Engineer: The target is the Three-Cys-motif partner protein TcmP from an Actinomycetota bacterium.

Target sequence: MLKSKLEKFNFKAYPKYERQTMIKHKVLSDYFDKWVKIIGKNHTLTCVDGFGGKGVYKDKNENIYFGSPILIAEILENNKHIIKKGAKLIIIEKEYENIENLKKVFIKNNLKINPIYLNKDFIS

Starting binder sequence: MKKVKVISVDDDEEVEVVKDGELYAYTIIKGDEAFLLYNKKKMSVEEIVKKAEELSKEIEKELS

Computed backbone of the complex, before any changes:
Amino acid sequence: MLKSKLEKFNFKAYPKYERQTMIKHKVLSDYFDKWVKIIGKNHTLTCVDGFGGKGVYKDKNENIYFGSPILIAEILENNKHIIKKGAKLIIIEKEYENIENLKKVFIKNNLKINPIYLNKDFIS
Amino acid sequence: MKKVKVISVDDDEEVEVVKDGELYAYTIIKGDEAFLLYNKKKMSVEEIVKKAEELSKEIEKELS
Repeated sequence: MLKSKLEKFNFKAYPKYERQTMIKHKVLSDYFDKWVKIIGKNHTLTCVDGFGGKGVYKDKNENIYFGSPILIAEILENNKHIIKKGAKLIIIEKEYENIENLKKVFIKNNLKINPIYLNKDFIS
Repeated sequence: MKKVKVISVDDDEEVEVVKDGELYAYTIIKGDEAFLLYNKKKMSVEEIVKKAEELSKEIEKELS
């Protein structure tokens, strides 16, 4: 599903997708999905990805994977019926080129949530 | 995935910290709003609350 949409992208460079990256994304996805189901009924949700990146990764075998911003967006859309008070996605990324790549990833994958992009360092 | 601690900041605020290696996801409940902050750096409870307030104001400016 998402993998086939990735095959249509033309990125100049991909960050490396390693086993620890995959584990971190699975942990994030499992935790966030549960959080949305528990909290989303009674609260307005503001979700912030402090390290947006380019939105995609590539492993040593040339396989392509989505980054955390897309995973978060997908979970919000999948739980739209549970979220009673709305949700926002904020993506913080210090490299402007990465923000442009992220916008392309969202558009090409028909993600309907419209993130707010902040071109700055999350810590500062 | 492991929860590190849950901290009540005041009557209306709770902070939950989820930590797994270098992954830091912080959740804050404040009144009718709930925030999830995903980043890879450690933050104190005070920093998390302050960051959530700053982001809320910045988001309102972007939407107005």

Analyst: Every structure here, and every verdict on whether binding rises, falls or holds, is computed rather than measured.

Engineer: Is the binder replacement L36→F affinity-enhancing, affinity-reducing or neutral?

Analyst: Affinity-enhancing, by prediction, so it enters the parent sequence. Position 36, on the binder's fourth strand, forms backbone hydrogen bonds with target T46 and V48. Leucine already touches the target's Y31, F32 and W35; phenylalanine also reaches L28 and C47, probably filling this hydrophobic pocket better.

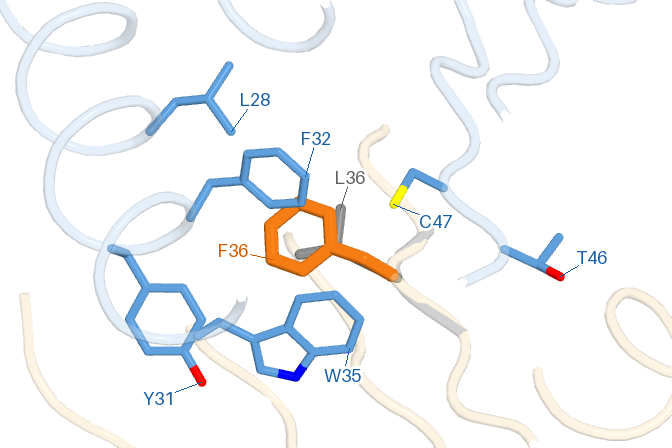
L36→F beside target L28, Y31, F32, W35, T46 and C47, with the old side chain gray, the new one orange and target residues blue. Dashes in these pictures mark polar contacts in a single prediction; the description keeps to bonds found in a majority of the models.

Engineer: True or false: E16→N would cost the binder some binding.

Analyst: False; predicted binding is retained. Glutamate on the second strand hydrogen-bonds to target Y31, while asparagine makes no lasting contact. That bond appears dispensable, and the parent sequence stands.

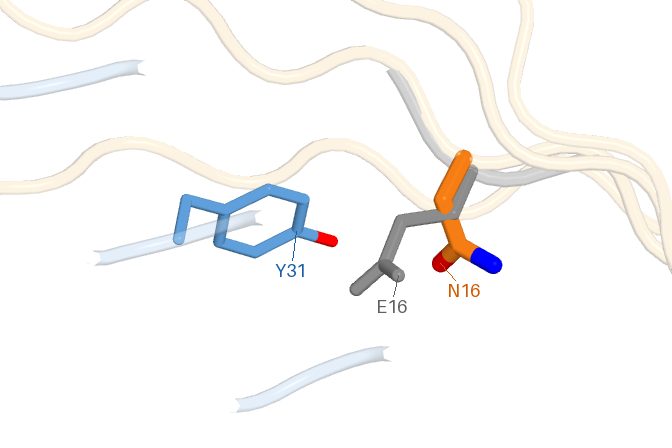
E16→N with target Y31.

Engineer: How does binding shift, if at all, with K40→E?

Analyst: It doesn't shift appreciably in the model, so K40 stays. Both side chains lie against target F51 from a binder loop, and the sign of the charge seems unimportant.

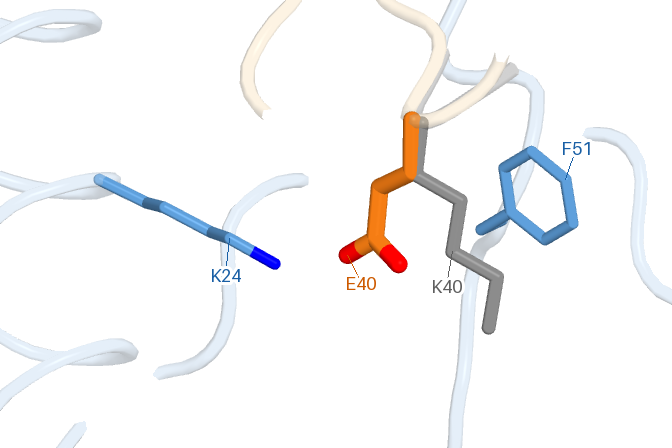
K40→E near target K24 and F51.

Engineer: Would swapping the parent sequence for the L63→I mutant improve our hit?

Analyst: No, it's predicted to be a lateral change. Leucine, near the end of the binder's helix, only grazes target K88, and isoleucine has no stable contact, so little is at stake.

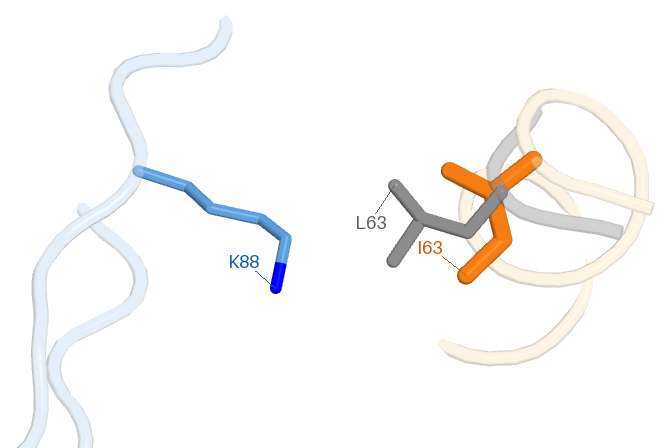
L63→I with target K88.

Engineer: How would you classify T27→S?

Analyst: As neutral for computed affinity. Threonine on the third strand rests against target W35. Serine keeps that contact and adds a hydrogen bond to it, without enough benefit to be adopted.

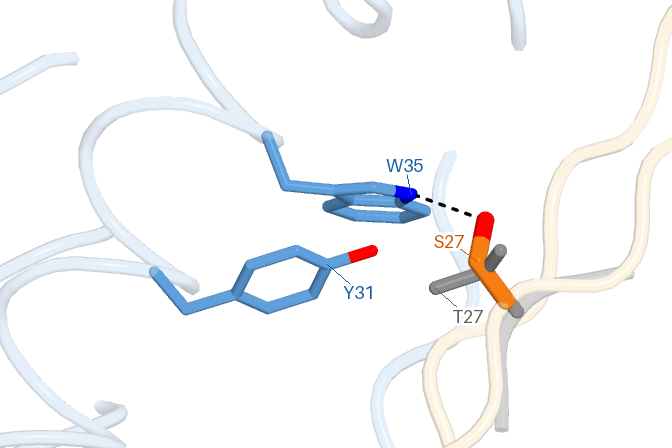
T27→S beside target Y31 and W35.

Engineer: True or false: E58→I would sacrifice some binding.

Analyst: False; binding is expected to hold, and E58 stays. This helix glutamate touches target L118 and forms a salt bridge with K120. Isoleucine keeps only the L118 contact, while binder L23 and L55 pick up target K24 and I90, respectively, perhaps compensating.

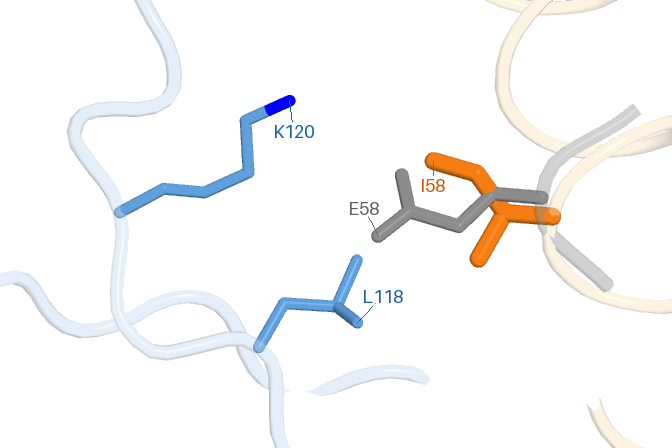
E58→I with target L118 and K120.

Engineer: Can you tell me whether binding moves with E16→R?

Analyst: The prediction barely moves, leaving the parent sequence as it is. Arginine, like asparagine, gives up the hydrogen bond to target Y31 and finds no steady partner, again suggesting a tolerant position.

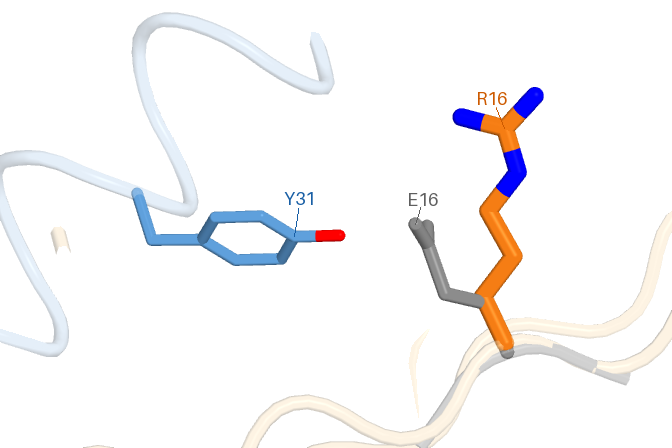
E16→R with target Y31.

Engineer: Would the L55→Y mutant improve on the parent sequence?

Analyst: Yes, it's a predicted improvement, and it is carried forward. From the binder's helix, leucine reaches just target V48, whereas tyrosine also covers I90, I92 and F122. Burying more of this nonpolar surface plausibly outweighs the loss of the salt bridge from binder E58 to target K120.

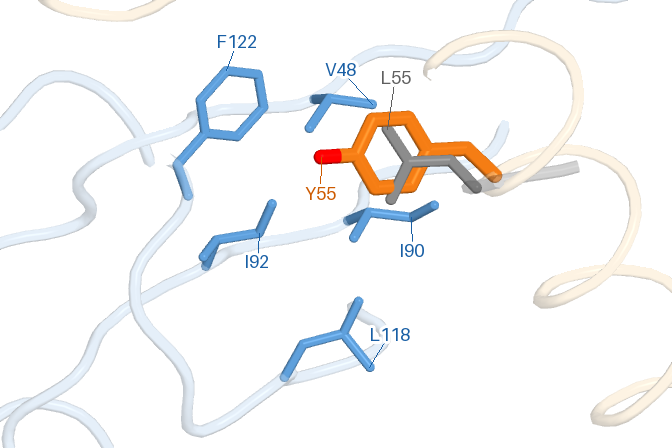
L55→Y among target V48, I90, I92, L118 and F122.

Engineer: Which class does Y55→R fall into?

Analyst: Strongly affinity-reducing, as computed, so tyrosine stays. Arginine loses the contacts with target V48, I90, I92 and F122 and puts a positive charge near K120. Lost burial and repulsion probably both contribute.

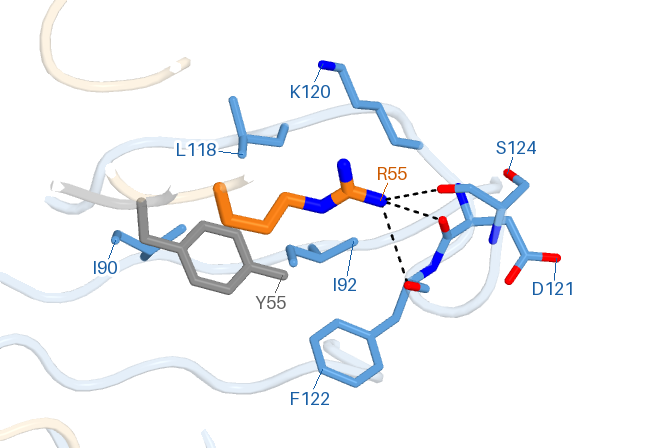
Y55→R with target I90, I92, L118, K120, D121, F122 and S124.

Engineer: True or false: F36→P would weaken binding.

Analyst: True; the predicted loss is large, and F36 remains. The model can't place this mutant reliably, so there are no new contacts to interpret. Proline lacks both the aromatic ring and a backbone NH, so it likely empties the pocket and disrupts pairing with target T46 and V48.

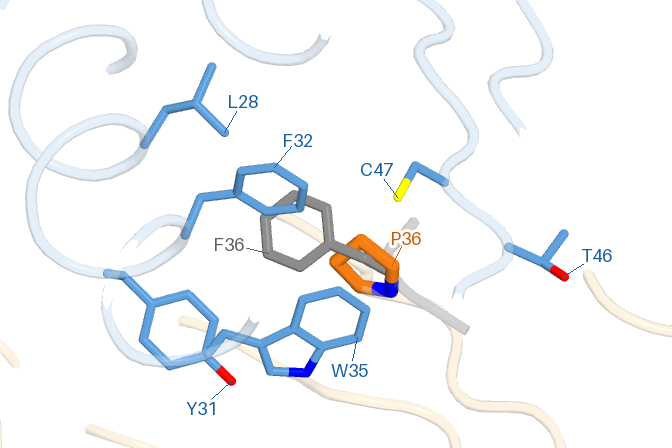
F36→P with target L28, Y31, F32, W35, T46 and C47.

Engineer: Which way, if either, does binding go with Y55→F?

Analyst: Downward in the prediction, so tyrosine is kept. Phenylalanine touches target L118 instead of V48, I90, I92 and F122. Only a hydroxyl differs, but no hydrogen bond from it is evident, so the contacts don't explain why the ring sits differently.

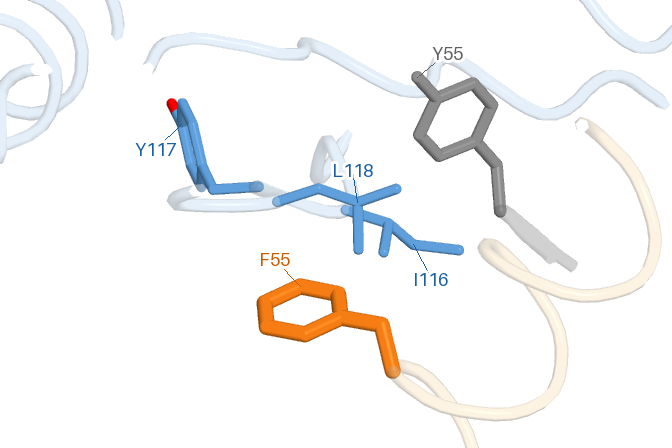
Y55→F, with the old binder laid onto the new pose, near target I116, Y117 and L118.

Engineer: Would switching to the A25→F mutant give us a better hit?

Analyst: Yes, a large predicted improvement, and it becomes the parent sequence. Alanine on the third strand makes no lasting contact, but phenylalanine reaches V27, L28 and Y31 on a target helix. Binder L23 also gains V27 and L28, and binder T27 hydrogen-bonds to target W35. The added hydrophobic coverage apparently outweighs binder Y38 losing its backbone bonds to target V48 and G50.

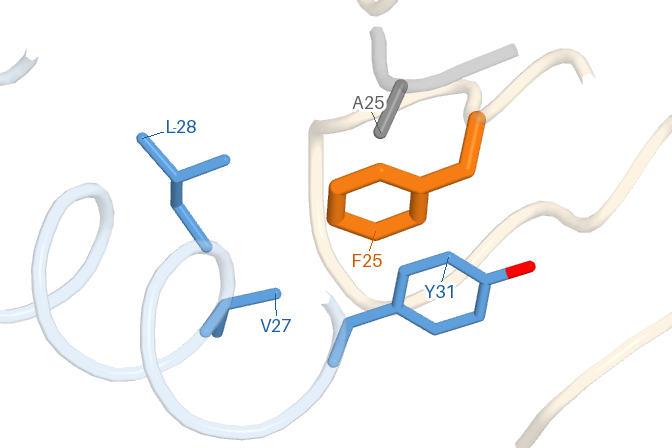
A25→F against target V27, L28 and Y31.

Engineer: Is D32→K enhancing, reducing or neutral for affinity?

Analyst: Sharply reducing, by prediction, and it is dropped. This loop aspartate forms a backbone hydrogen bond with target T44 and a salt bridge with K85. Lysine keeps the backbone bond but loses the bridge, and binder L23 leaves target V27 and L28. The charge reversal is the likely cause.

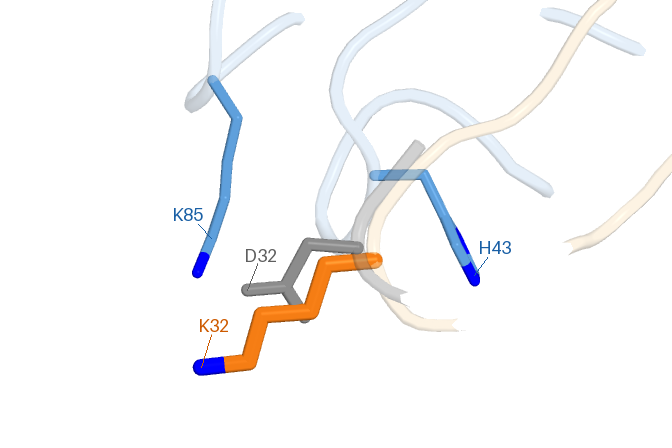
D32→K near target H43 and K85.

Engineer: True or false: D32→E would cost us binding.

Analyst: False; modelled binding is preserved, with no reason to replace aspartate. Glutamate keeps both the bond to target T44 and the bridge to K85, suggesting that charge matters more here than length.

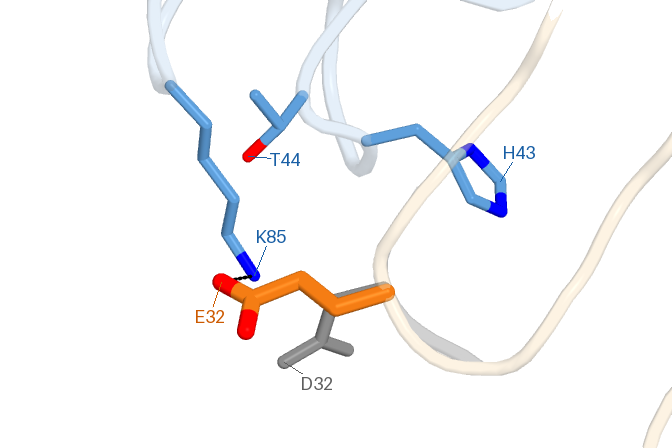
D32→E with target H43, T44 and K85.

Engineer: Could you say how binding responds to K51→L?

Analyst: It is expected to stay level, so K51 remains. This helix lysine leans on target F122 and hydrogen-bonds to its backbone. Leucine keeps just the nonpolar contact, which seems sufficient.

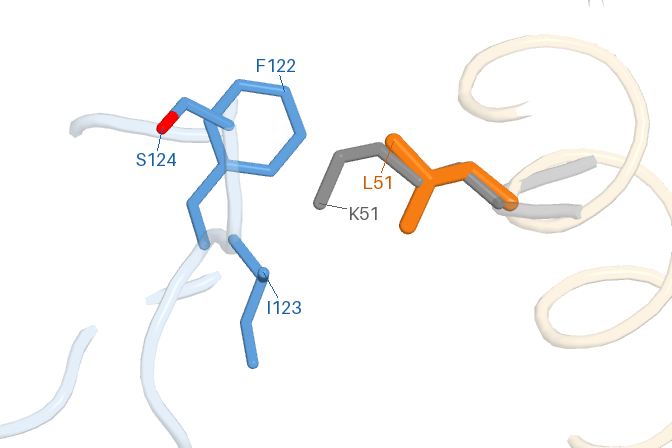
K51→L beside target F122, I123 and S124.

Engineer: Would trading the parent sequence for the K40→L mutant help?

Analyst: No, it's a major predicted setback and isn't kept. Lysine now only brushes target K24, whereas leucine settles against F122. Binder Y38 regains its backbone bonds, but binder L23, T27 and L37 lose their contacts with target L28, W35 and F122, respectively. Since glutamate is tolerated in an earlier parent sequence, a hydrophobic residue may be pulling this loop into a less favorable arrangement.

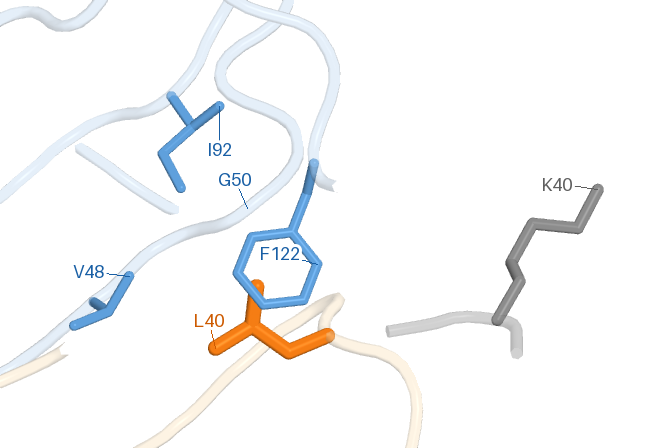
K40→L, with the old binder laid onto the new pose, near target V48, G50, I92 and F122.

Engineer: How do you classify F25→D?

Analyst: As heavily affinity-reducing in the model, so F25 stays. Aspartate loses the ring's contacts with target V27, L28 and Y31, and binder L23 lets go of V27 and L28. A short, charged side chain presumably can't cover this greasy surface.

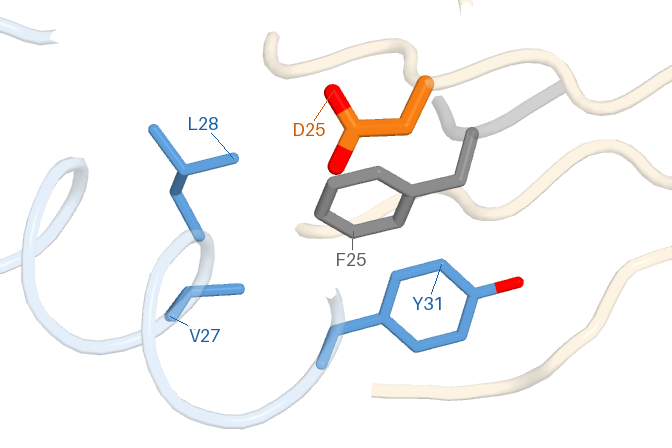
F25→D with target V27, L28 and Y31.

Engineer: True or false: D20→L would give up some binding.

Analyst: False; predicted binding is about the same, and D20 is retained. Aspartate on the second strand touches target V27, while leucine touches Y31 instead, and binder L23 loses V27. Contacts seem to be traded without net gain.

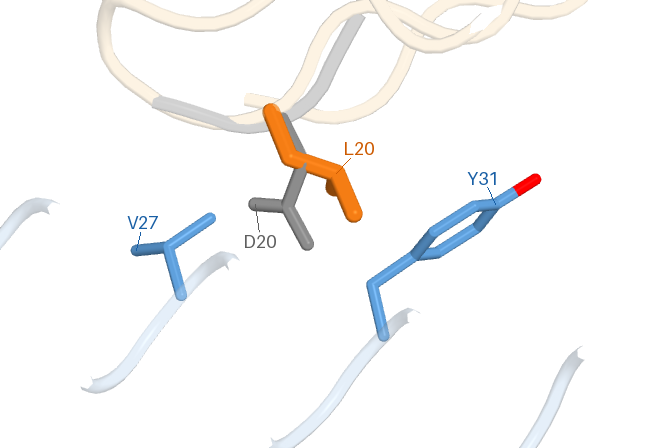
D20→L near target V27 and Y31.

Engineer: Which design is best overall?

Analyst: The one carrying L36→F, L55→Y and A25→F. It is predicted to bind far better than the start, with a confidently modelled interface.

Final sequence: MKKVKVISVDDDEEVEVVKDGELYFYTIIKGDEAFFLYNKKKMSVEEIVKKAEEYSKEIEKELS

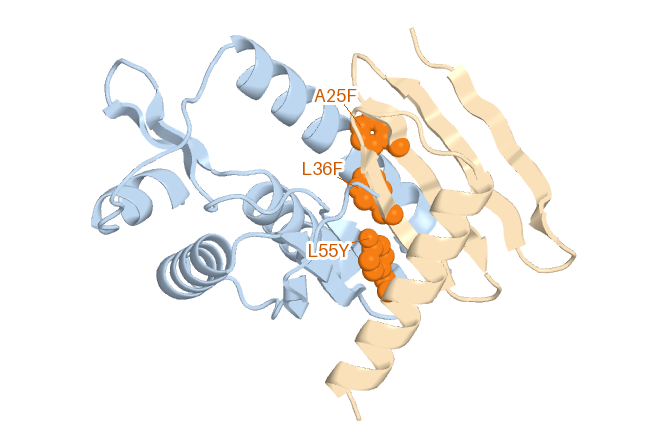
The final complex, with the target pale blue, the binder pale orange and side chains that differ from the start as orange spheres.

Engineer: What does this target want from a binder?

Analyst: The predictions favor a binder strand paired with the target's backbone at T44, T46 and V48, supported by aromatic side chains. Phenylalanine at binder position 36 fills the pocket around target F32 and W35, phenylalanine at 25 covers V27, L28 and Y31, and tyrosine at 55 spans V48, I90, I92 and F122. They also favor an acidic residue at binder position 32, opposite target K85.

They disfavor proline at binder position 36, aspartate at 25, lysine at 32, leucine at 40, and arginine or even phenylalanine in place of Y55. Binder positions 16, 20, 27, 51, 58 and 63 tolerate the replacements tried, so an extra hydrogen bond or a greasier side chain isn't automatically a gain. The predicted gains come from aromatic rings reaching hydrophobic target surface that smaller residues leave uncovered.